The binder covers a largely helical surface of an SseB-like type III secretion system protein from Micromonosporaceae. Small residues and exposed leucines form the middle of this surface, and acidic side chains line its edges.

The target sequence is: MTDESGATPEIRAILDRSALQSYARGHVHVGEVLGEVTAERDTVIGIPAAALSAAHAAHLDDKDARALLRLVASLPSTTVLDLDRQAAEDMAGALVVTDGDLSLAHGVWAANDLGVLYLTADPGAVSALVPADNILTIPRDDA

The starting binder, a 69-residue minibinder, is: SEEERRKEIIENIEIFLADLDMMIEYLKRRIEESSEAGDEERKKKYERKLKRAEELKKRWEKKLEELKQ

In silico complex, binder last:
Amino acid sequence: MTDESGATPEIRAILDRSALQSYARGHVHVGEVLGEVTAERDTVIGIPAAALSAAHAAHLDDKDARALLRLVASLPSTTVLDLDRQAAEDMAGALVVTDGDLSLAHGVWAANDLGVLYLTADPGAVSALVPADNILTIPRDDA
Amino acid sequence: SEEERRKEIIENIEIFLADLDMMIEYLKRRIEESSEAGDEERKKKYERKLKRAEELKKRWEKKLEELKQ
């Protein structure tokens, strides 16, 4: 039960696989967003479990990148969104429209279900899937 | 309470800064690896990322100091 004590933090935005991979490559723009959320009361960034798994898979041979992924997922300003039974059943439509890309589907479904911002380094991949006003683009590494 | 929330925010920023230090160490290792490989383009890329990470750290250290006052 929530009250003004803020016992249940509010998810402000969803961080997708491309944004996680950007952080894992040492690009600090995700860190800038995390710093701002860390200073706010009762807010967190949601990390879809399927996106986290896909980001780790992309860096299996890179222990340092995987350590960064573990660190971002362990911050008090983040929460990993489980792919539990209800999420699995409810994201089926997202899974169809993403051509079976579970990582993308989990994040798209979560952002749309919660009505929150979607942080991505690949806005073209989600431009038809989430409201344009909710897309926050992480600049590419050379920006 | 307000005091408890302020202490929690301070603690969370301290954890964030500790994690940022780990990214800084990662970037320093990548710079060393790139230098040893003679890959000047990659080295410069990581040096720019390191500068940005250090700037972010300085900003949040200042904000942390302000909150503790």

Its first helix lays F16, M23 and Y26 across the target and extends R29 and R30 toward target D64, while its second contributes L56, W60 and several basic residues. All structures and effects described here are computed, not measured. Each mutant alters the binder and is compared with the current lead, initially the starting design.

Binding is evaluated first for N12K with L27R, which is predicted to hurt it severely. Binder N12 originally rests on target P76, and binder L27 on target G26. The mutant has no reliable pose, so neither long, charged replacement can be singled out.

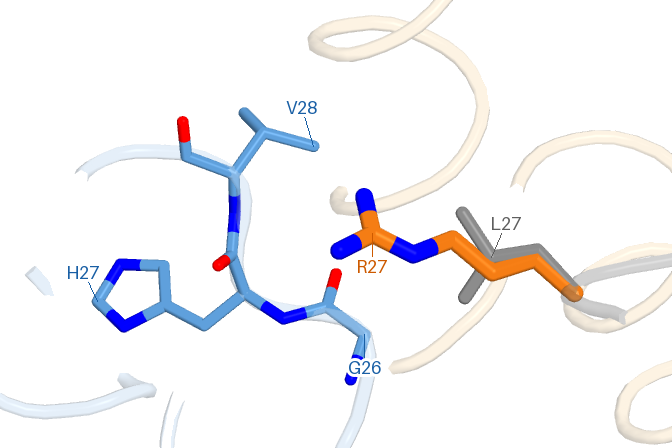
L27R, overlaid on the starting pose near target G26, H27 and V28, with the old side chain gray, the new one orange and target residues blue. These views use one predicted model apiece and draw its polar contacts as dashes; the text counts only contacts that most of the models share.

In the modelled complex, D19E is an affinity-reducing change. The binder's aspartate lies against target L71 and L75; glutamate keeps both contacts and adds a hydrogen bond to target Y23. That bond may not repay the cost of fitting a longer acid beside leucines.

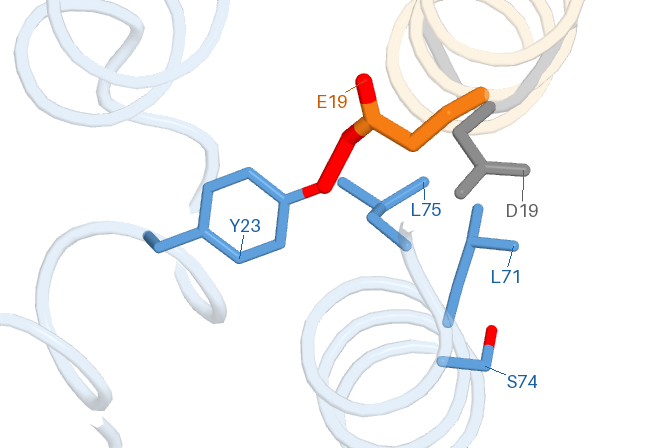
D19E beside target Y23, L71, S74 and L75.

D19N with M22V is flagged as a possible affinity gain and becomes the current lead. As before, binder residue 19 touches target L71 and L75, and residue 22 touches L71. Removing a charge from this hydrophobic patch is a plausible benefit, although the smaller valine could also contribute.

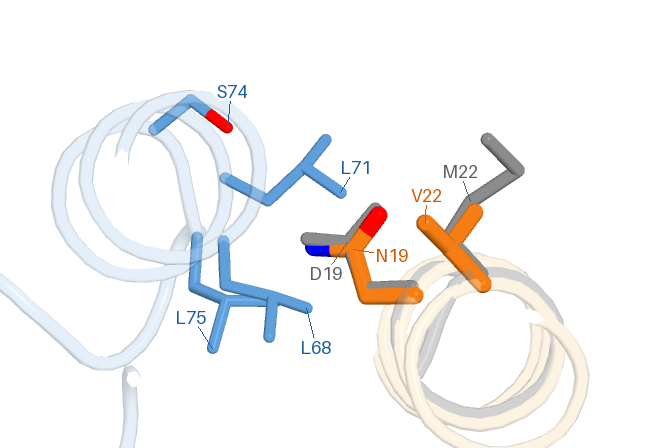
D19N and M22V with target L68, L71, S74 and L75.

With F16W and R30E, affinity will probably fall sharply. Binder F16 lies over target G31, L34 and G35, where the glycines leave room for a flat ring; tryptophan gives up L34 and reaches L75. At binder position 30, salt bridges to target D62 and D64 give way to a like charge near D64. Either mutation could be responsible.

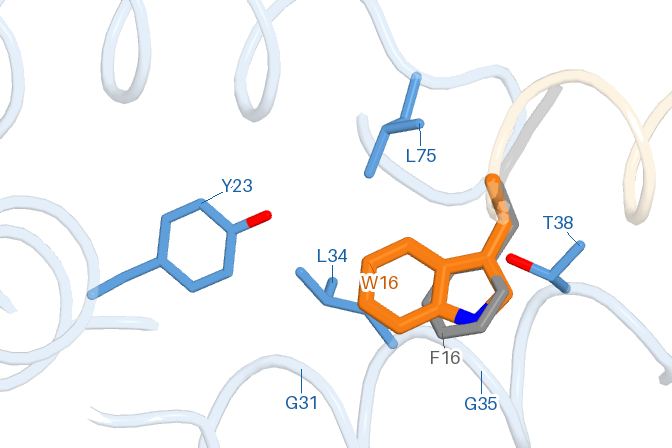
F16W among target Y23, G31, L34, G35, T38 and L75.

Evaluated alone, F16L greatly weakens predicted binding. Leucine keeps target L34 and reaches T38 and L75, but leaves both glycines. Binder L56 also loses target G31, and binder W60 loses target E36 and A39, suggesting that the phenyl ring helps seat the second helix as well.

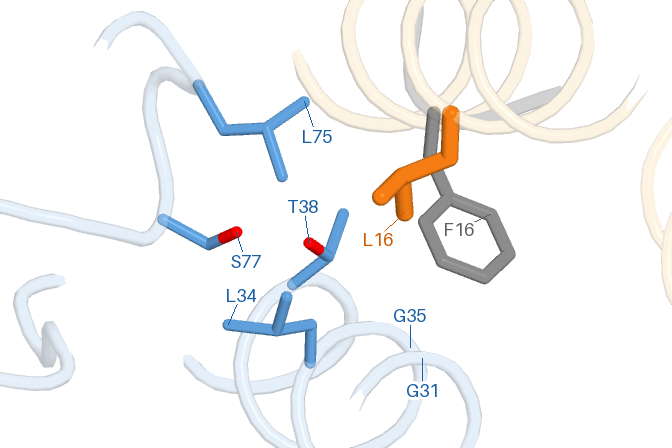
F16L with target G31, L34, G35, T38 and L75.

The Y26E and R48S variant is strongly affinity-reducing in the model. Binder Y26 spans target R25, G26, D64 and L68, whereas glutamate loses this packing and brings a negative charge toward D64. Serine at binder position 48 also forfeits a salt bridge to target D142, so the two losses cannot be separated.

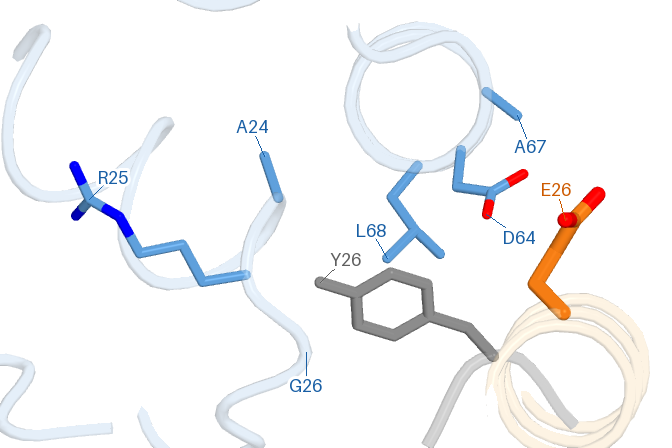
Y26E near target R25, G26, D64 and L68.

The prediction for I15L with K45H is a possible no-op for affinity, and the lead is unchanged. Leucine meets target P76 just as isoleucine does, while histidine only grazes target D141 and D142, where lysine lay against D142. Both positions appear to tolerate modest changes.

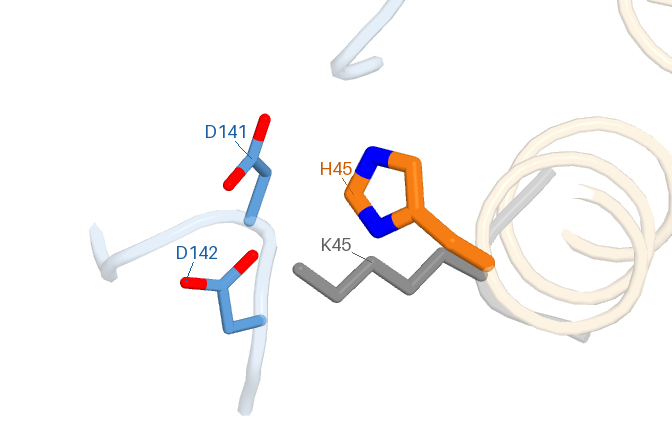
K45H beside target D141 and D142.

With K49R, affinity is expected to rise substantially, and this mutant becomes the current lead, retaining N19 and V22. Arginine preserves the lysine's hydrogen bond to the backbone of target R25, moves the salt bridge from target D141 to D142, and adds packing on target H27. Binder R52 also gains contact with target V28. The broad guanidinium group probably ties the target's loop and acidic tail together better than an amine can.

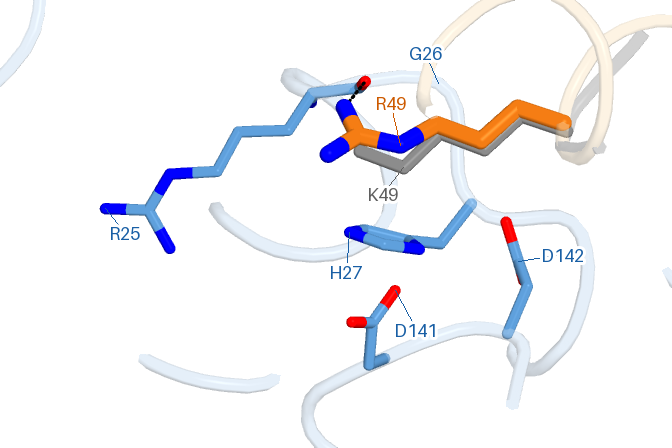
K49R with target R25, G26, H27, D141 and D142.

Binding is next evaluated for R29K with R30Y, which is computed to harm it considerably. Lysine keeps the salt bridge from binder position 29 to target D64, but tyrosine replaces the bridges to target D62 and D64 with a hydrogen bond and packing on D64 alone. Binder Y26 also slips off target R25 and G26. The lost charge is a likely, though unisolated, cause.

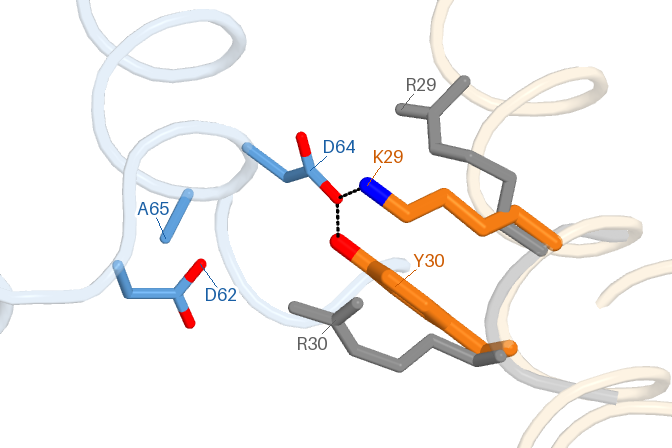
R30Y and R29K facing target D62, D64 and A65.

In the predicted complex, R5E with R52K is affinity-neutral and is not carried forward. At binder position 5, a like-charge encounter with target R41 becomes a salt bridge. Lysine at binder position 52 still touches target V28 but drops the hydrogen bond to the backbone of target D142, and binder R49 loses its bridge to that residue. These effects may cancel, or each may be small.

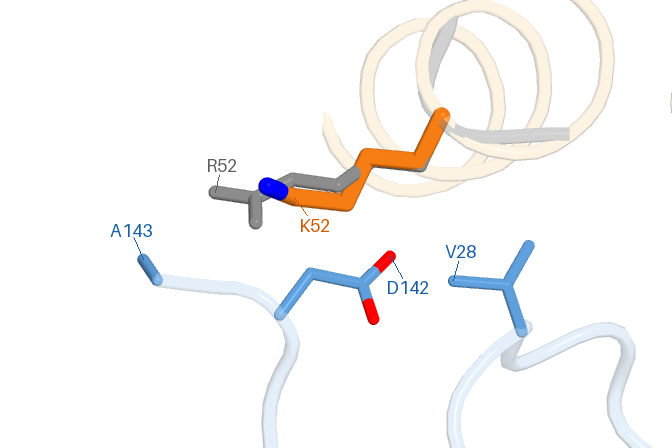
R52K near target V28, D142 and A143.

L27R alone is flagged as a possible large affinity loss. Binder L27 only brushes target R25 and G26 in the lead, yet arginine leaves the complex without a dependable pose. So light a contact does not explain the result; the arginine may crowd the target's loop or disturb packing between the binder's helices.

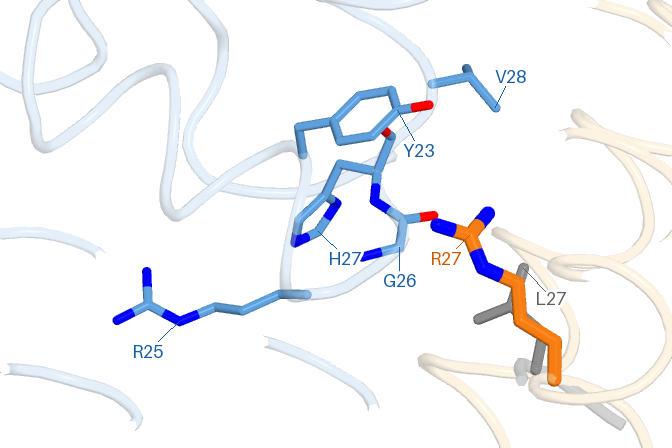
L27R, overlaid on the lead's pose near target R25, G26, H27 and V28.

With R5E alone, affinity will probably stay put, and the lead stands. The salt bridge to target R41 again replaces a like-charge contact, but exposed ion pairs at an interface's edge are often worth little. This also suggests that R52K had little effect in the earlier pair.

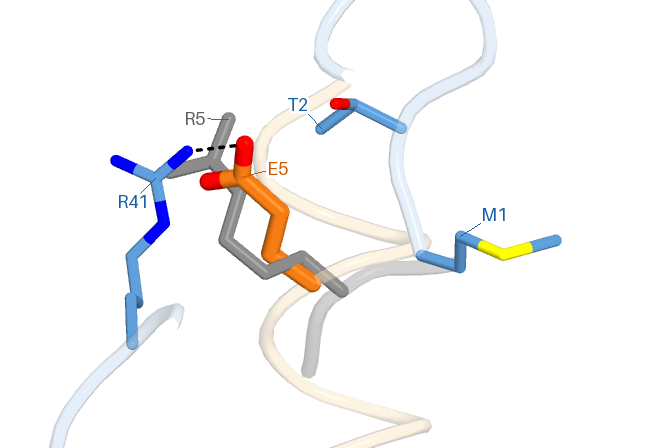
R5E with target M1, T2 and R41.

Combining R5E with F16L hurts predicted binding. The bridge to target R41 forms, but leucine again abandons target G31 and G35, and binder W60 again loses target E36 and A39. Since R5E alone appears neutral, F16L is the probable cause.

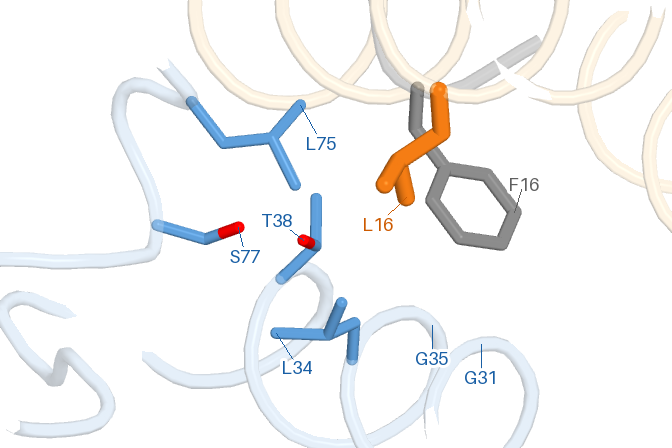
F16L against target G31, L34, G35, T38 and L75.

The I9K and R30S variant is modelled as a strongly affinity-reducing change. Binder I9 makes only slight contact with target T38 and A39, while lysine packs on A39 and hydrogen-bonds to its backbone. Serine at binder position 30 makes no stable contact, surrendering the bridges to target D62 and D64. Every mutant lacking R30 has fared badly, although each carries a second mutation.

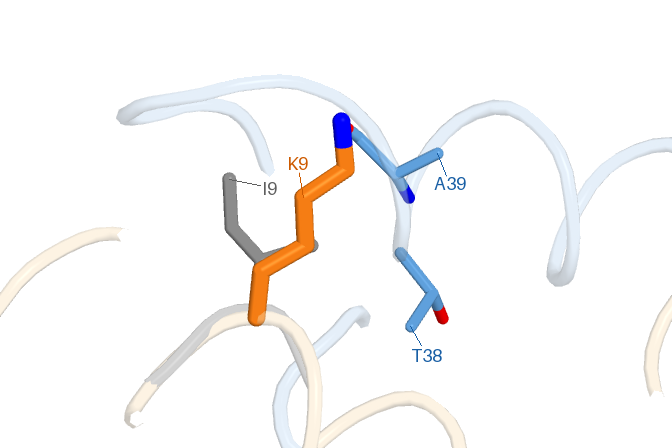
I9K beside target T38 and A39.

L56K with W60Y is flagged for a possible steep loss of affinity. In the lead, binder L56 covers target G31 and E32, and binder W60 covers target G35, E36 and A39. No credible pose emerges for the mutant, perhaps because a charge and a smaller ring leave this helix face poorly covered.

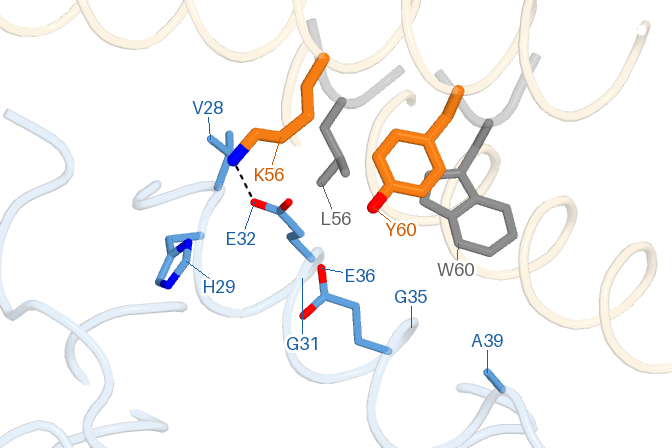
W60Y and L56K, overlaid on the lead's pose near target G31, E32, G35, E36 and A39.

With R29Y and R52F, affinity is expected to drop markedly. Tyrosine scarcely reaches target D64, where binder R29 forms a salt bridge. Phenylalanine keeps target V28 and adds H29 and E32, but loses the hydrogen bond to the backbone of target D142. The extra packing apparently cannot offset removing two positive charges from an acidic neighbourhood.

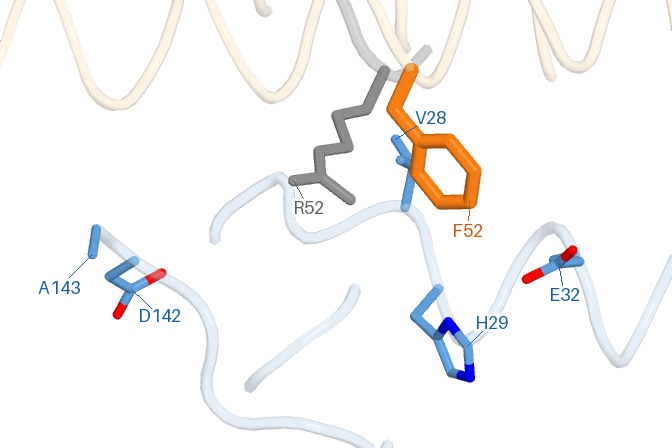
R52F with target V28, H29, E32, D142 and A143.

Evaluation of F16V with R59Y predicts much poorer binding, with no trustworthy pose. Binder R59 has only marginal contact with target E32, whereas binder F16 covers target G31, L34 and G35. Given the F16L results, the still smaller valine is the likelier cause, though tyrosine may contribute.

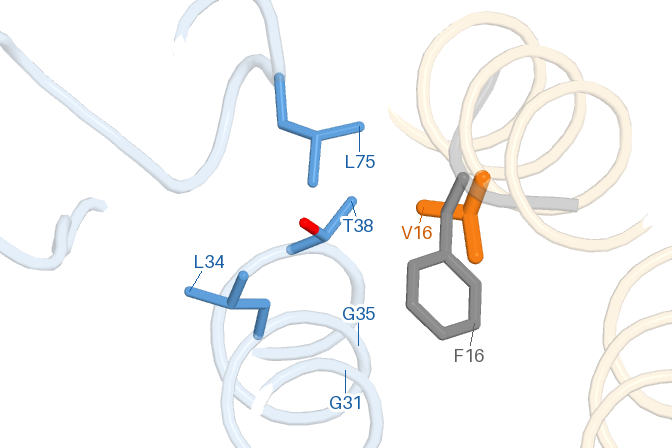
F16V, overlaid on the lead's pose near target G31, L34, G35, T38 and L75.

The best design overall carries D19N, M22V and K49R. It has a confidently modelled interface and is predicted to bind far better than the starting design.

Its sequence is: SEEERRKEIIENIEIFLANLDVMIEYLKRRIEESSEAGDEERKKKYERRLKRAEELKKRWEKKLEELKQ

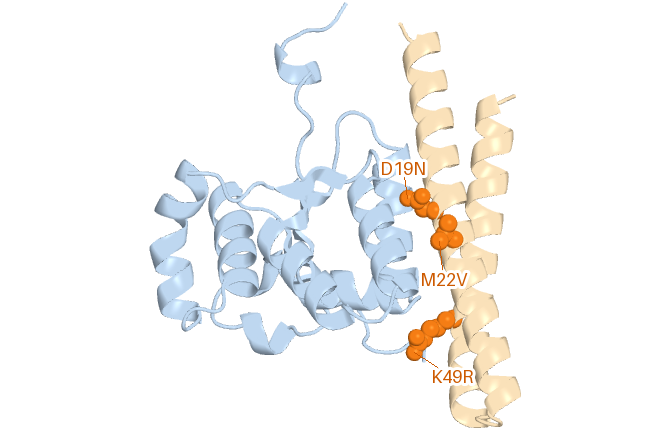
The final complex, with the target pale blue, the binder pale orange and the side chains that differ from the start as orange spheres.

The predictions favor a binder that covers the target's small helical residues with broad hydrophobic side chains. Phenylalanine at binder position 16, over target G31, L34 and G35, has the most direct support. Binder L56 and W60 along the same helix, and Y26 between target R25 and L68, also appear worth keeping, though they were changed only in pairs. Beside target L71 and L75, the favored binder combination is neutral N19 with compact V22.

Around this core, the predictions favor positive charge: above all arginine at binder position 49, reaching target R25, H27 and D142, and probably R29 and R30 at the acidic patch around target D64. Binder positions 5, 15 and 45 tolerate the replacements tried, as does lysine at 52. The changes to avoid are a smaller aliphatic residue at binder position 16, glutamate at 19, arginine at 27 and, less certainly, any acid facing target D64.